# Shaping a nanobody against a Photobacterium protein

Our starting design is a 113-residue nanobody that finds no confident position on its target, an EcoEI R protein C-terminal domain-containing protein from Photobacterium (possibly just one domain of it). All structures and outcomes here are computed, and real binding may differ.

Target sequence: MNIILIARRLSRPCSTHGNDVILLSYLKTIKDELGVLAEEKKLSNLLKNEYENILNEIAGYEFMSEKERHLKFIGFGNRVESVVEQLINITT

Starting nanobody: DVQLQASGGGSVQAGGSLRLSCVASQNLPRTTEVGWYRQVPGSQRERVALIQVTKEYYAGSVEGRFTISRDNAKNSIYLQMNNLKPEDSAVYYCRAENRREYWGQGTQVTVSS

Computed backbone of the complex, before any changes:
């Protein structure tokens, strides 16, 4: 599944936030695809921190209340898209 | 492939403590998500605790009583379980995930009242 499309869905109000199974699948896909993009690349300290923060936020999702999840994911898709764009532009 | 070996389960009285261990057959990168899950017969497997990079997360039912930890030098993941309750009785599974998902074989924890 296209990671940018998934990130845009997570950024929308009233998206899949109320359906935990679908949302968890989207978060896993984002984590997996970011891992592939990052594995063979030398990251600046700034990009490494941004990438690792996304991983930490995804990992915490299942332990959040529904209210916390909603607040957390406002703007999350834009942050994921930014990290994806930066990772793609790095040569190995 | 990575193999996970869980151990440390047993029988304990309510209020007691147990420490679970999980040893990976290979080095697990720092970004590998590691955690502990539990399951009682007839129920879905439930997430108990996990570590991702620098953050630890706990289910509400165990927060303040359980502590997950990771020793990268020993390729090991631990779950310290304090103030155990009968409802903590389950088979506990360790899990590691970094694009691939690996599960331990499980270790039984039984807490009697």
């Amino acid at each position: 599944m296209n990671i940018i499309l998934i990130a845009r869905r997570l950024s929308r109000p009233c998206s899949t936030h109320g359906n935990d199974v679908i949302l968890l699948s989207y978060l896993k896909t984002i984590k997996d695809e970011l891992g592939v993009l990052a594995e063979e690349k030398k990251l600046s300290n700034l990009l490494k921190n941004e990438y690792e923060n996304i991983l930490n936020e995804i990992a915490g999702y299942e332990f959040m209340s529904e209210k916390e999840r909603h607040l957390k994911f406002i703007g999350f898709g834009n942050r994921v898209e930014s990290v994806v764009e930066q990772l793609i532009n790095i040569t190995t | 492939d990575v193999q996970l070996q869980a151990s440390g389960g047993g029988s304990v009285q309510a209020g007691g403590s147990l420490r679970l261990s999980c040893v990976a057959s290979q080095n697990l990168p720092r970004t590998t998500e590691v955690g502990w899950y539990r399951q009682v017969p007839g129920s879905q497997r439930e997430r108990v605790a996990l570590i991702q990079v620098t953050k630890e997360y706990y289910a509400g039912s165990v927060e303040g009583r359980f502590t997950i930890s990771r020793d990268n030098a020993k390729n090991s993941i631990y779950l310290q379980m304090n103030n155990l309750k009968p409802e903590d009785s389950a088979v506990y599974y360790c899990r590691a995930e970094n694009r691939r998902e690996y599960w331990g074989q499980g270790t039984q924890v039984t807490v009697s009242s």

Numbering runs sequentially along each chain, without an antibody scheme. Each variant mutates the working design, the best nanobody so far, and is compared with it.

## 1. E33F

Would E33F, in CDR1, make binding worse or better?

Prediction: worse. A negative charge gives way to an aromatic ring, but neither version docks convincingly, so contacts cannot explain the drop.

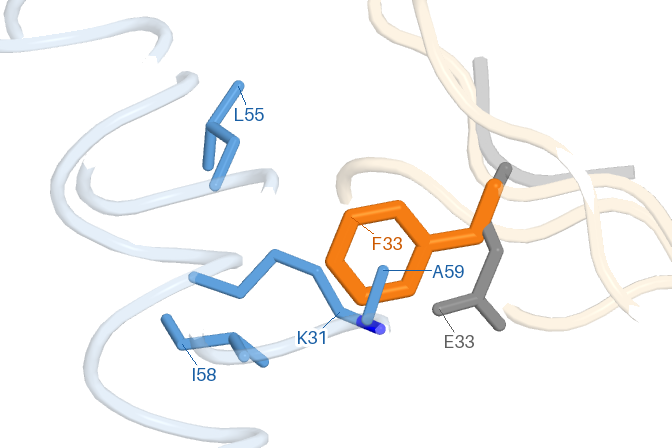
E33F beside target K31, L55, I58 and A59, with the old side chain gray, the new one orange and target residues blue. In every panel, a dashed line is a polar contact in that particular model; the text goes by what most predictions agree on, which may be fewer bonds.

## 2. Q52T

Does Q52T, in CDR2, compromise binding?

Prediction: yes, it does. Threonine is shorter than glutamine and branched, but with both placements uncertain, the cause is unclear.

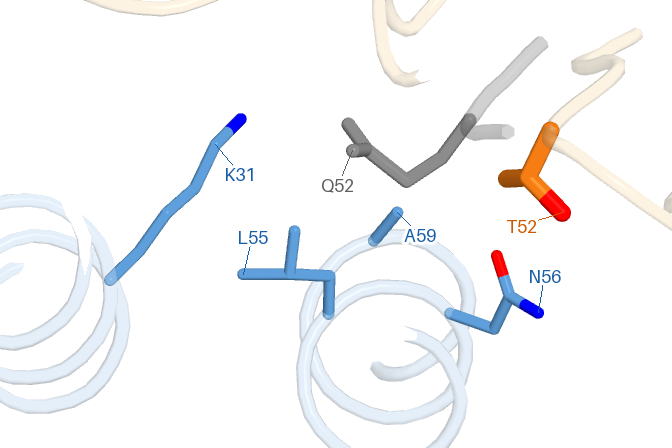
Q52T with target K31, L55, N56 and A59.

## 3. L50F, Y57W, Y58D, A59S

Imagine CDR2 carrying L50F, Y57W, Y58D and A59S. How would affinity compare?

Prediction: lower. Two side chains grow and two become more polar, yet there is still no reliable interface to interpret.

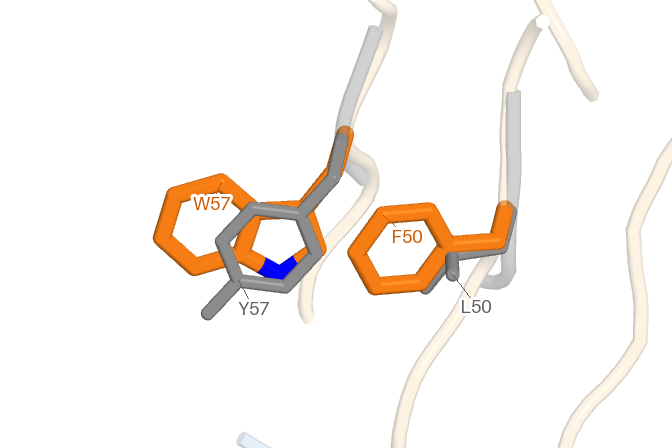
Y57W and L50F, with the old binder laid onto the new pose and no target residue close enough to draw.

## 4. E97P

Might E97P, in CDR3, make a weaker binder?

Prediction: yes, weaker. Proline removes a charge and constrains the backbone, though the unsettled pose leaves us unable to blame either. We keep the starting design.

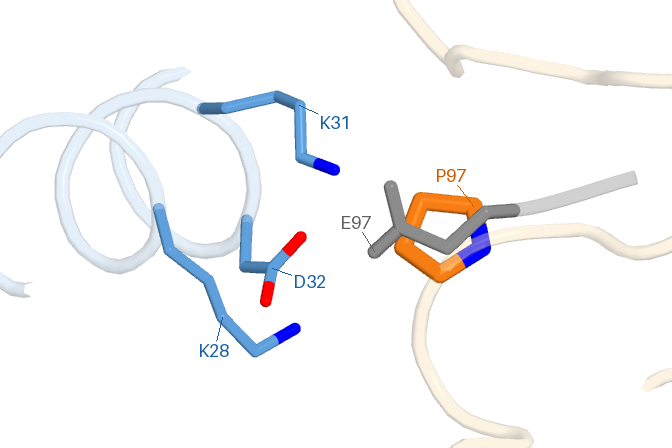
E97P with target K28, K31 and D32.

## 5. Y57F, E97D

Would Y57F in CDR2, together with E97D in CDR3, hurt or help?

Prediction: they help, and a defined pose emerges. F57, lacking tyrosine's hydroxyl, rests against target A59, G60 and F63, a nonpolar patch suited to a plain ring. The shortened acid D97 forms a salt bridge with target K28. Their contributions cannot be separated, and both enter the working design.

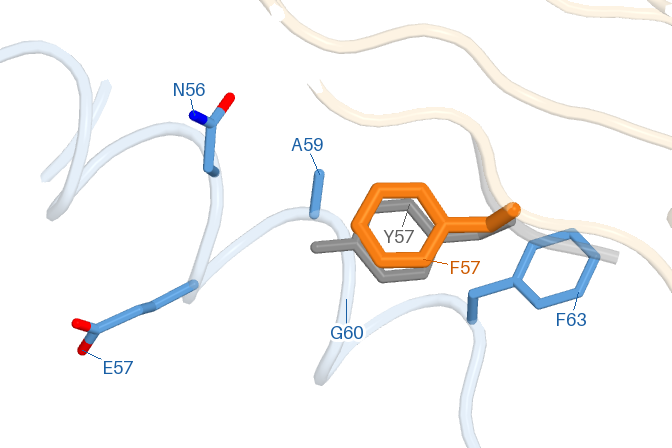
Y57F with target N56, A59, G60 and F63.

## 6. F57E, A59T

Do the CDR2 mutations F57E and A59T compromise binding?

Prediction: yes, severely, and the pose becomes uncertain. Binder A59 only grazed target F63, whereas F57 covered the nonpolar patch. Putting a charge there is the likelier culprit, though it is not tested alone.

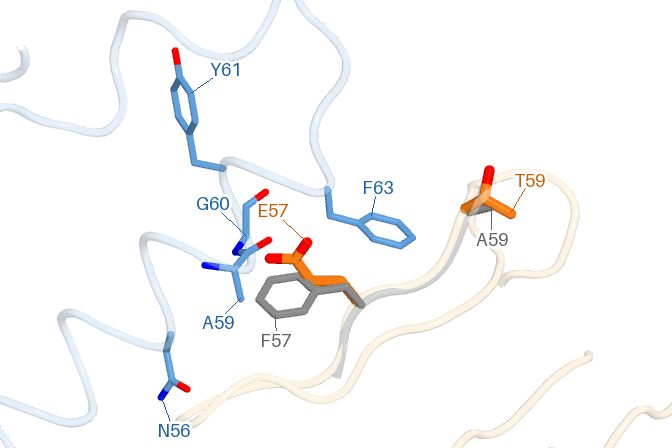
F57E and A59T laid onto the earlier pose, with target N56, A59, G60 and F63.

## 7. T31L, E33D, L50Y, V53I

Picture T31L and E33D in CDR1, plus L50Y and V53I in CDR2. Where would affinity land?

Prediction: lower, with no dependable pose. In the working design, T31 touches target L55, E33 pairs with target K31, L50 meets target A59 and F63, and V53 meets target E52 and L55. Changing all four shapes at once may spoil that fit.

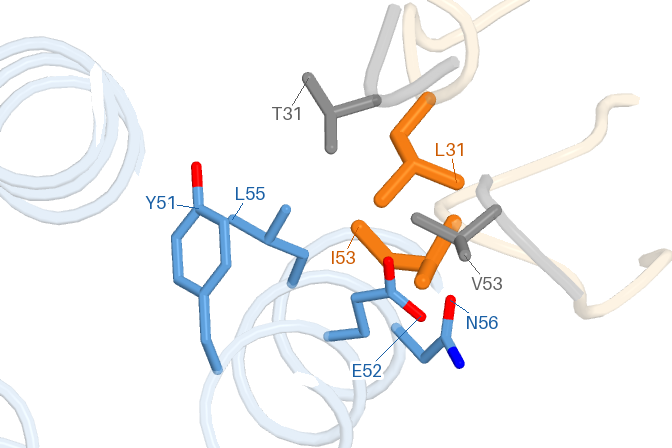
V53I and T31L laid onto the earlier pose, with target Y51, E52, L55 and N56.

## 8. R30K, E33W, V53R, D97S

Would R30K, E33W, V53R and D97S, spanning all three CDRs, weaken the binder?

Prediction: yes, greatly, and the docking is no longer trustworthy. Binder R30, E33 and D97 formed salt bridges with target E52, K31 and K28, respectively. The variant removes both acids and puts a charge where V53 met target L55, any of which could contribute.

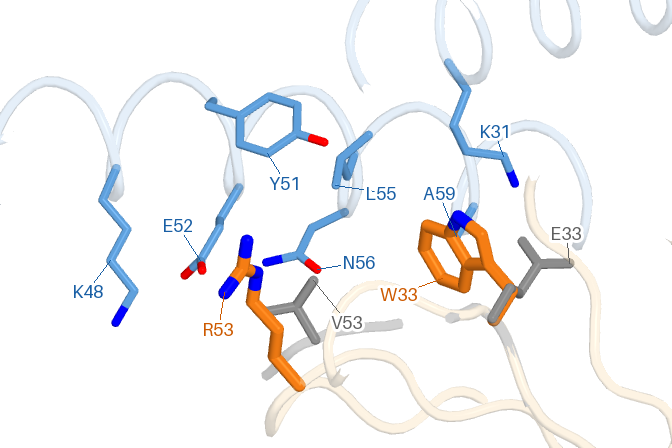
E33W and V53R laid onto the earlier pose, with target K31, E52 and L55.

## 9. V53L

Would V53L, in CDR2, leave binding worse or better?

Prediction: better. Leucine contacts target E52 and L55 just as valine did, while binder T54 loses a hydrogen bond to target N56. The longer hydrophobic side chain may fit more snugly, though the contacts alone don't explain the gain. L53 joins the working design.

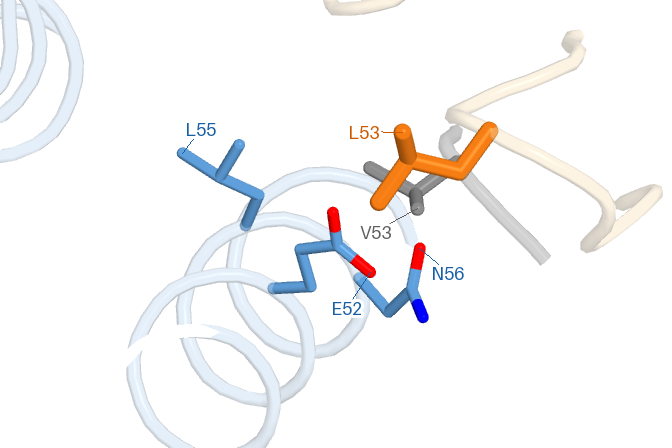
V53L with target E52, L55 and N56.

## 10. L50M, K55H, F57Y, R99K

Do L50M, K55H and F57Y in CDR2, with R99K in CDR3, compromise binding?

Prediction: yes, badly, leaving no clear pose. Previously, L50 and F57 shared target F63, and binder K55 leaned on target N56. R99 lay against target D32 and V36 and paired with target E39. Fairly conservative swaps can apparently add up, but no single cause stands out.

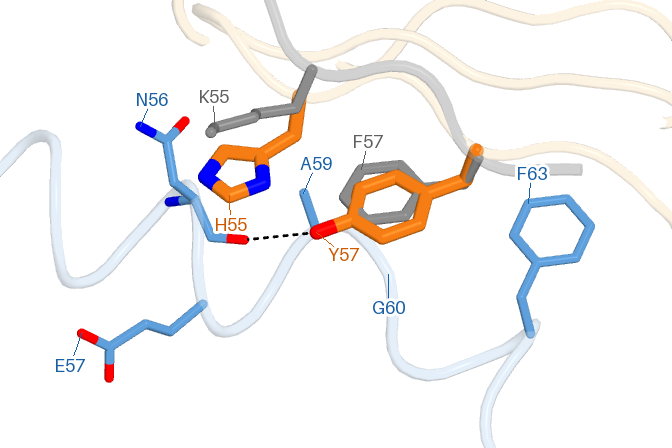
F57Y and K55H with target N56, A59, G60 and F63.

## 11. T31Y, E33F, L50R, Q52A

Suppose CDR1 takes T31Y and E33F, and CDR2 takes L50R and Q52A. How would affinity compare?

Prediction: higher. Where T31 touched target L55, Y31 lies against target D32, G35 and V36. F33 trades the salt bridge with target K31 for packing against K31, L55, I58 and A59. R50 keeps leucine's contact with target F63, adding a salt bridge to target E62 and a hydrogen bond to target A59's backbone. A52 only brushes target L55, N56 and A59, where glutamine packed, perhaps leaving room for larger neighbours.

Elsewhere, binder R47, D97 and R99 gain polar contacts with target E62, K31 and E33, respectively, and two like-charge encounters disappear. All four mutations carry forward. E33F alone scored as a setback in the starting design, so its value seems to depend on context.

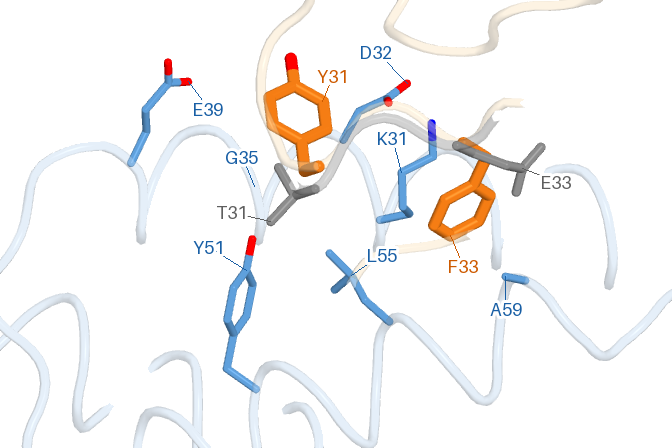
T31Y and E33F with target K31, D32, G35, L55 and A59.

## 12. F33L

Does F33L, in CDR1, make a weaker binder?

Prediction: yes, weaker. Leucine still meets target K31 and A59 but loses L55 and I58, suggesting that the ring's reach matters here. Binder R47 also loses its salt bridge to target E62, while D97 gains one with target K31 but approaches the like-charged target D32.

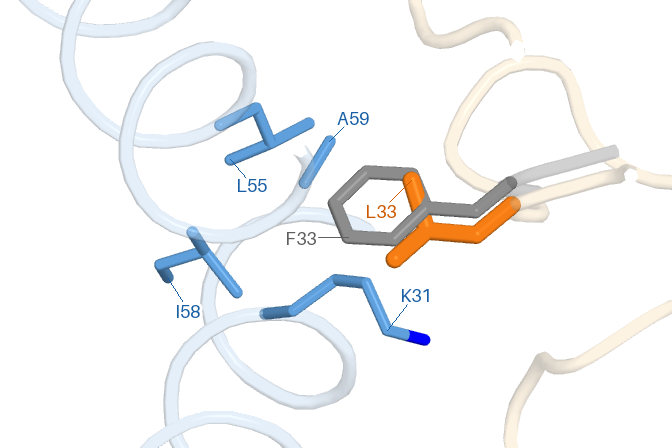
F33L with target K31, L55, I58 and A59.

## 13. T54K

Would T54K, in CDR2, hurt or help?

Prediction: neither; binding is about the same. Both side chains only skim target N56, so the added charge probably has little to act on. T54 stays.

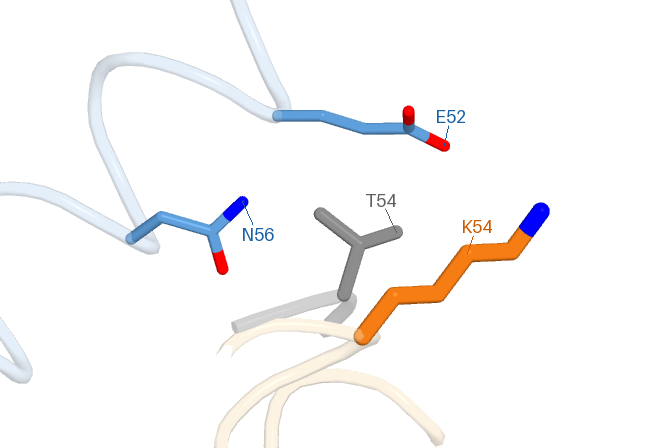
T54K with target E52 and N56.

## 14. F33A, F57Y

Do F33A in CDR1 and F57Y in CDR2 compromise binding?

Prediction: yes. Alanine gives up the ring's packing, keeping only a faint touch on target A59. Y57 retains phenylalanine's contacts and adds a hydrogen bond to target N56's backbone. Surrounding contacts shuffle too, with binder R50 losing its hydrogen bond to target A59. Given the F33L result, the missing ring is the likelier cause.

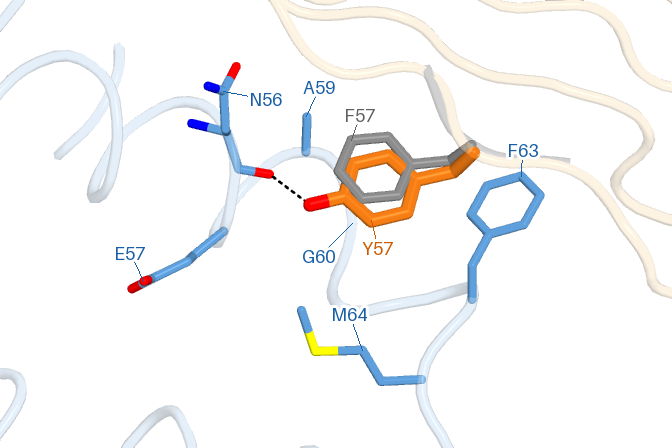
F57Y with target N56, A59, G60 and F63.

## 15. N98L

Imagine changing only N98L, in CDR3. How would affinity compare?

Prediction: higher. Like asparagine, leucine hardly reaches target K31 and D32. However, neighbouring R99 gains a backbone hydrogen bond to target D32, while Y31 loses contact with target V36. The benefit may be indirect, through how the loop sits. L98 enters the working design.

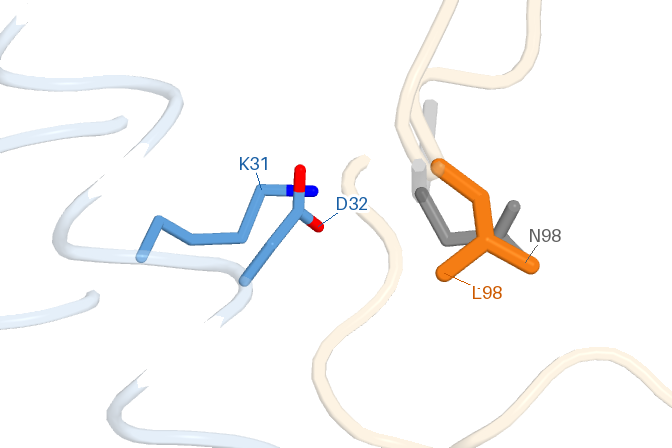
N98L with target K31 and D32.

## 16. T54I, F57L, L98D, R99K

Might T54I and F57L in CDR2, with L98D and R99K in CDR3, weaken binding?

Prediction: yes, sharply, and the placement turns unreliable. In the working design, T54 now hydrogen-bonds to target N56, F57 covers the nonpolar patch, and R99 engages target D32 and E33. The variant removes a hydroxyl and a ring, shortens the basic side chain, and puts an acid near target D32. Each could plausibly cost something.

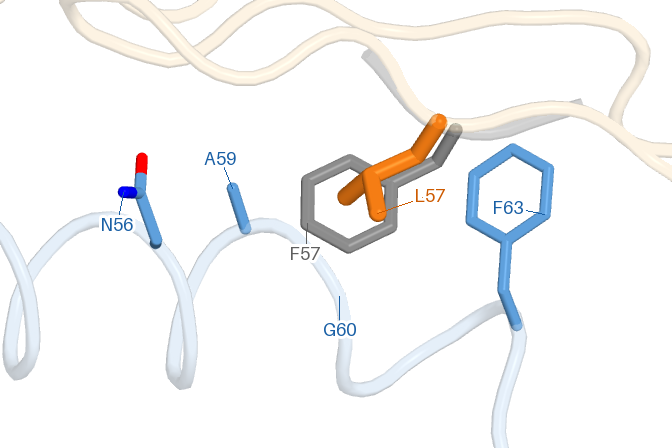
F57L with target N56, A59, G60 and F63.

## What this target wants

The best design is variant 15, carrying T31Y, E33F, L50R, Q52A, V53L, Y57F, E97D and N98L. It is predicted to bind far better than the start, with a confident interface.

Final nanobody: DVQLQASGGGSVQAGGSLRLSCVASQNLPRYTFVGWYRQVPGSQRERVARIALTKEFYAGSVEGRFTISRDNAKNSIYLQMNNLKPEDSAVYYCRADLRREYWGQGTQVTVSS

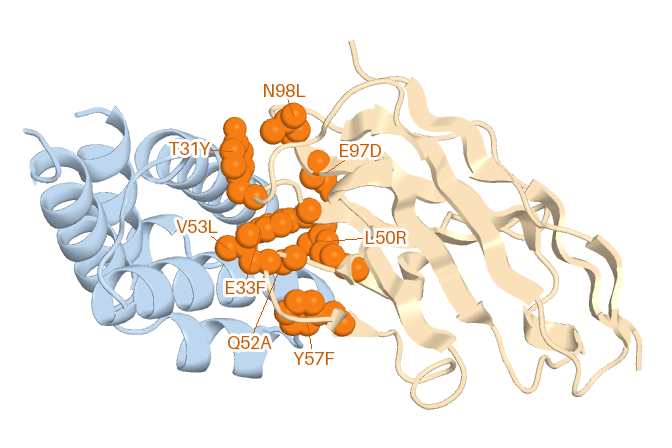
The final complex, with the target pale blue, the binder pale orange and side chains that differ from the start as orange spheres.

The predictions favor hydrophobic coverage of the target's helical surface: binder F33 against target K31, L55, I58 and A59, F57 against target A59, G60 and F63, and L53 against target Y51, E52 and L55. Binder Y31 adds a ring over target D32 and G35. Of these, only positions 33 and 53 have support from single mutations.

Polar contacts complete the modelled interface. Binder R50 pairs with target E62, with framework R47 packed alongside, and T54 hydrogen-bonds to target N56. In CDR3, D97 and R99 make backbone hydrogen bonds to target K31 and D32, while R99 and E101 form salt bridges with target E33 and K28. Leucine is preferred to asparagine at binder position 98, despite little direct contact.

The predictions argue against shrinking binder F33 in this pose. More tentatively, they discourage a charge at binder positions 53 or 57, or replacing R99 with lysine, changes that appear only in combinations expected to bind far worse.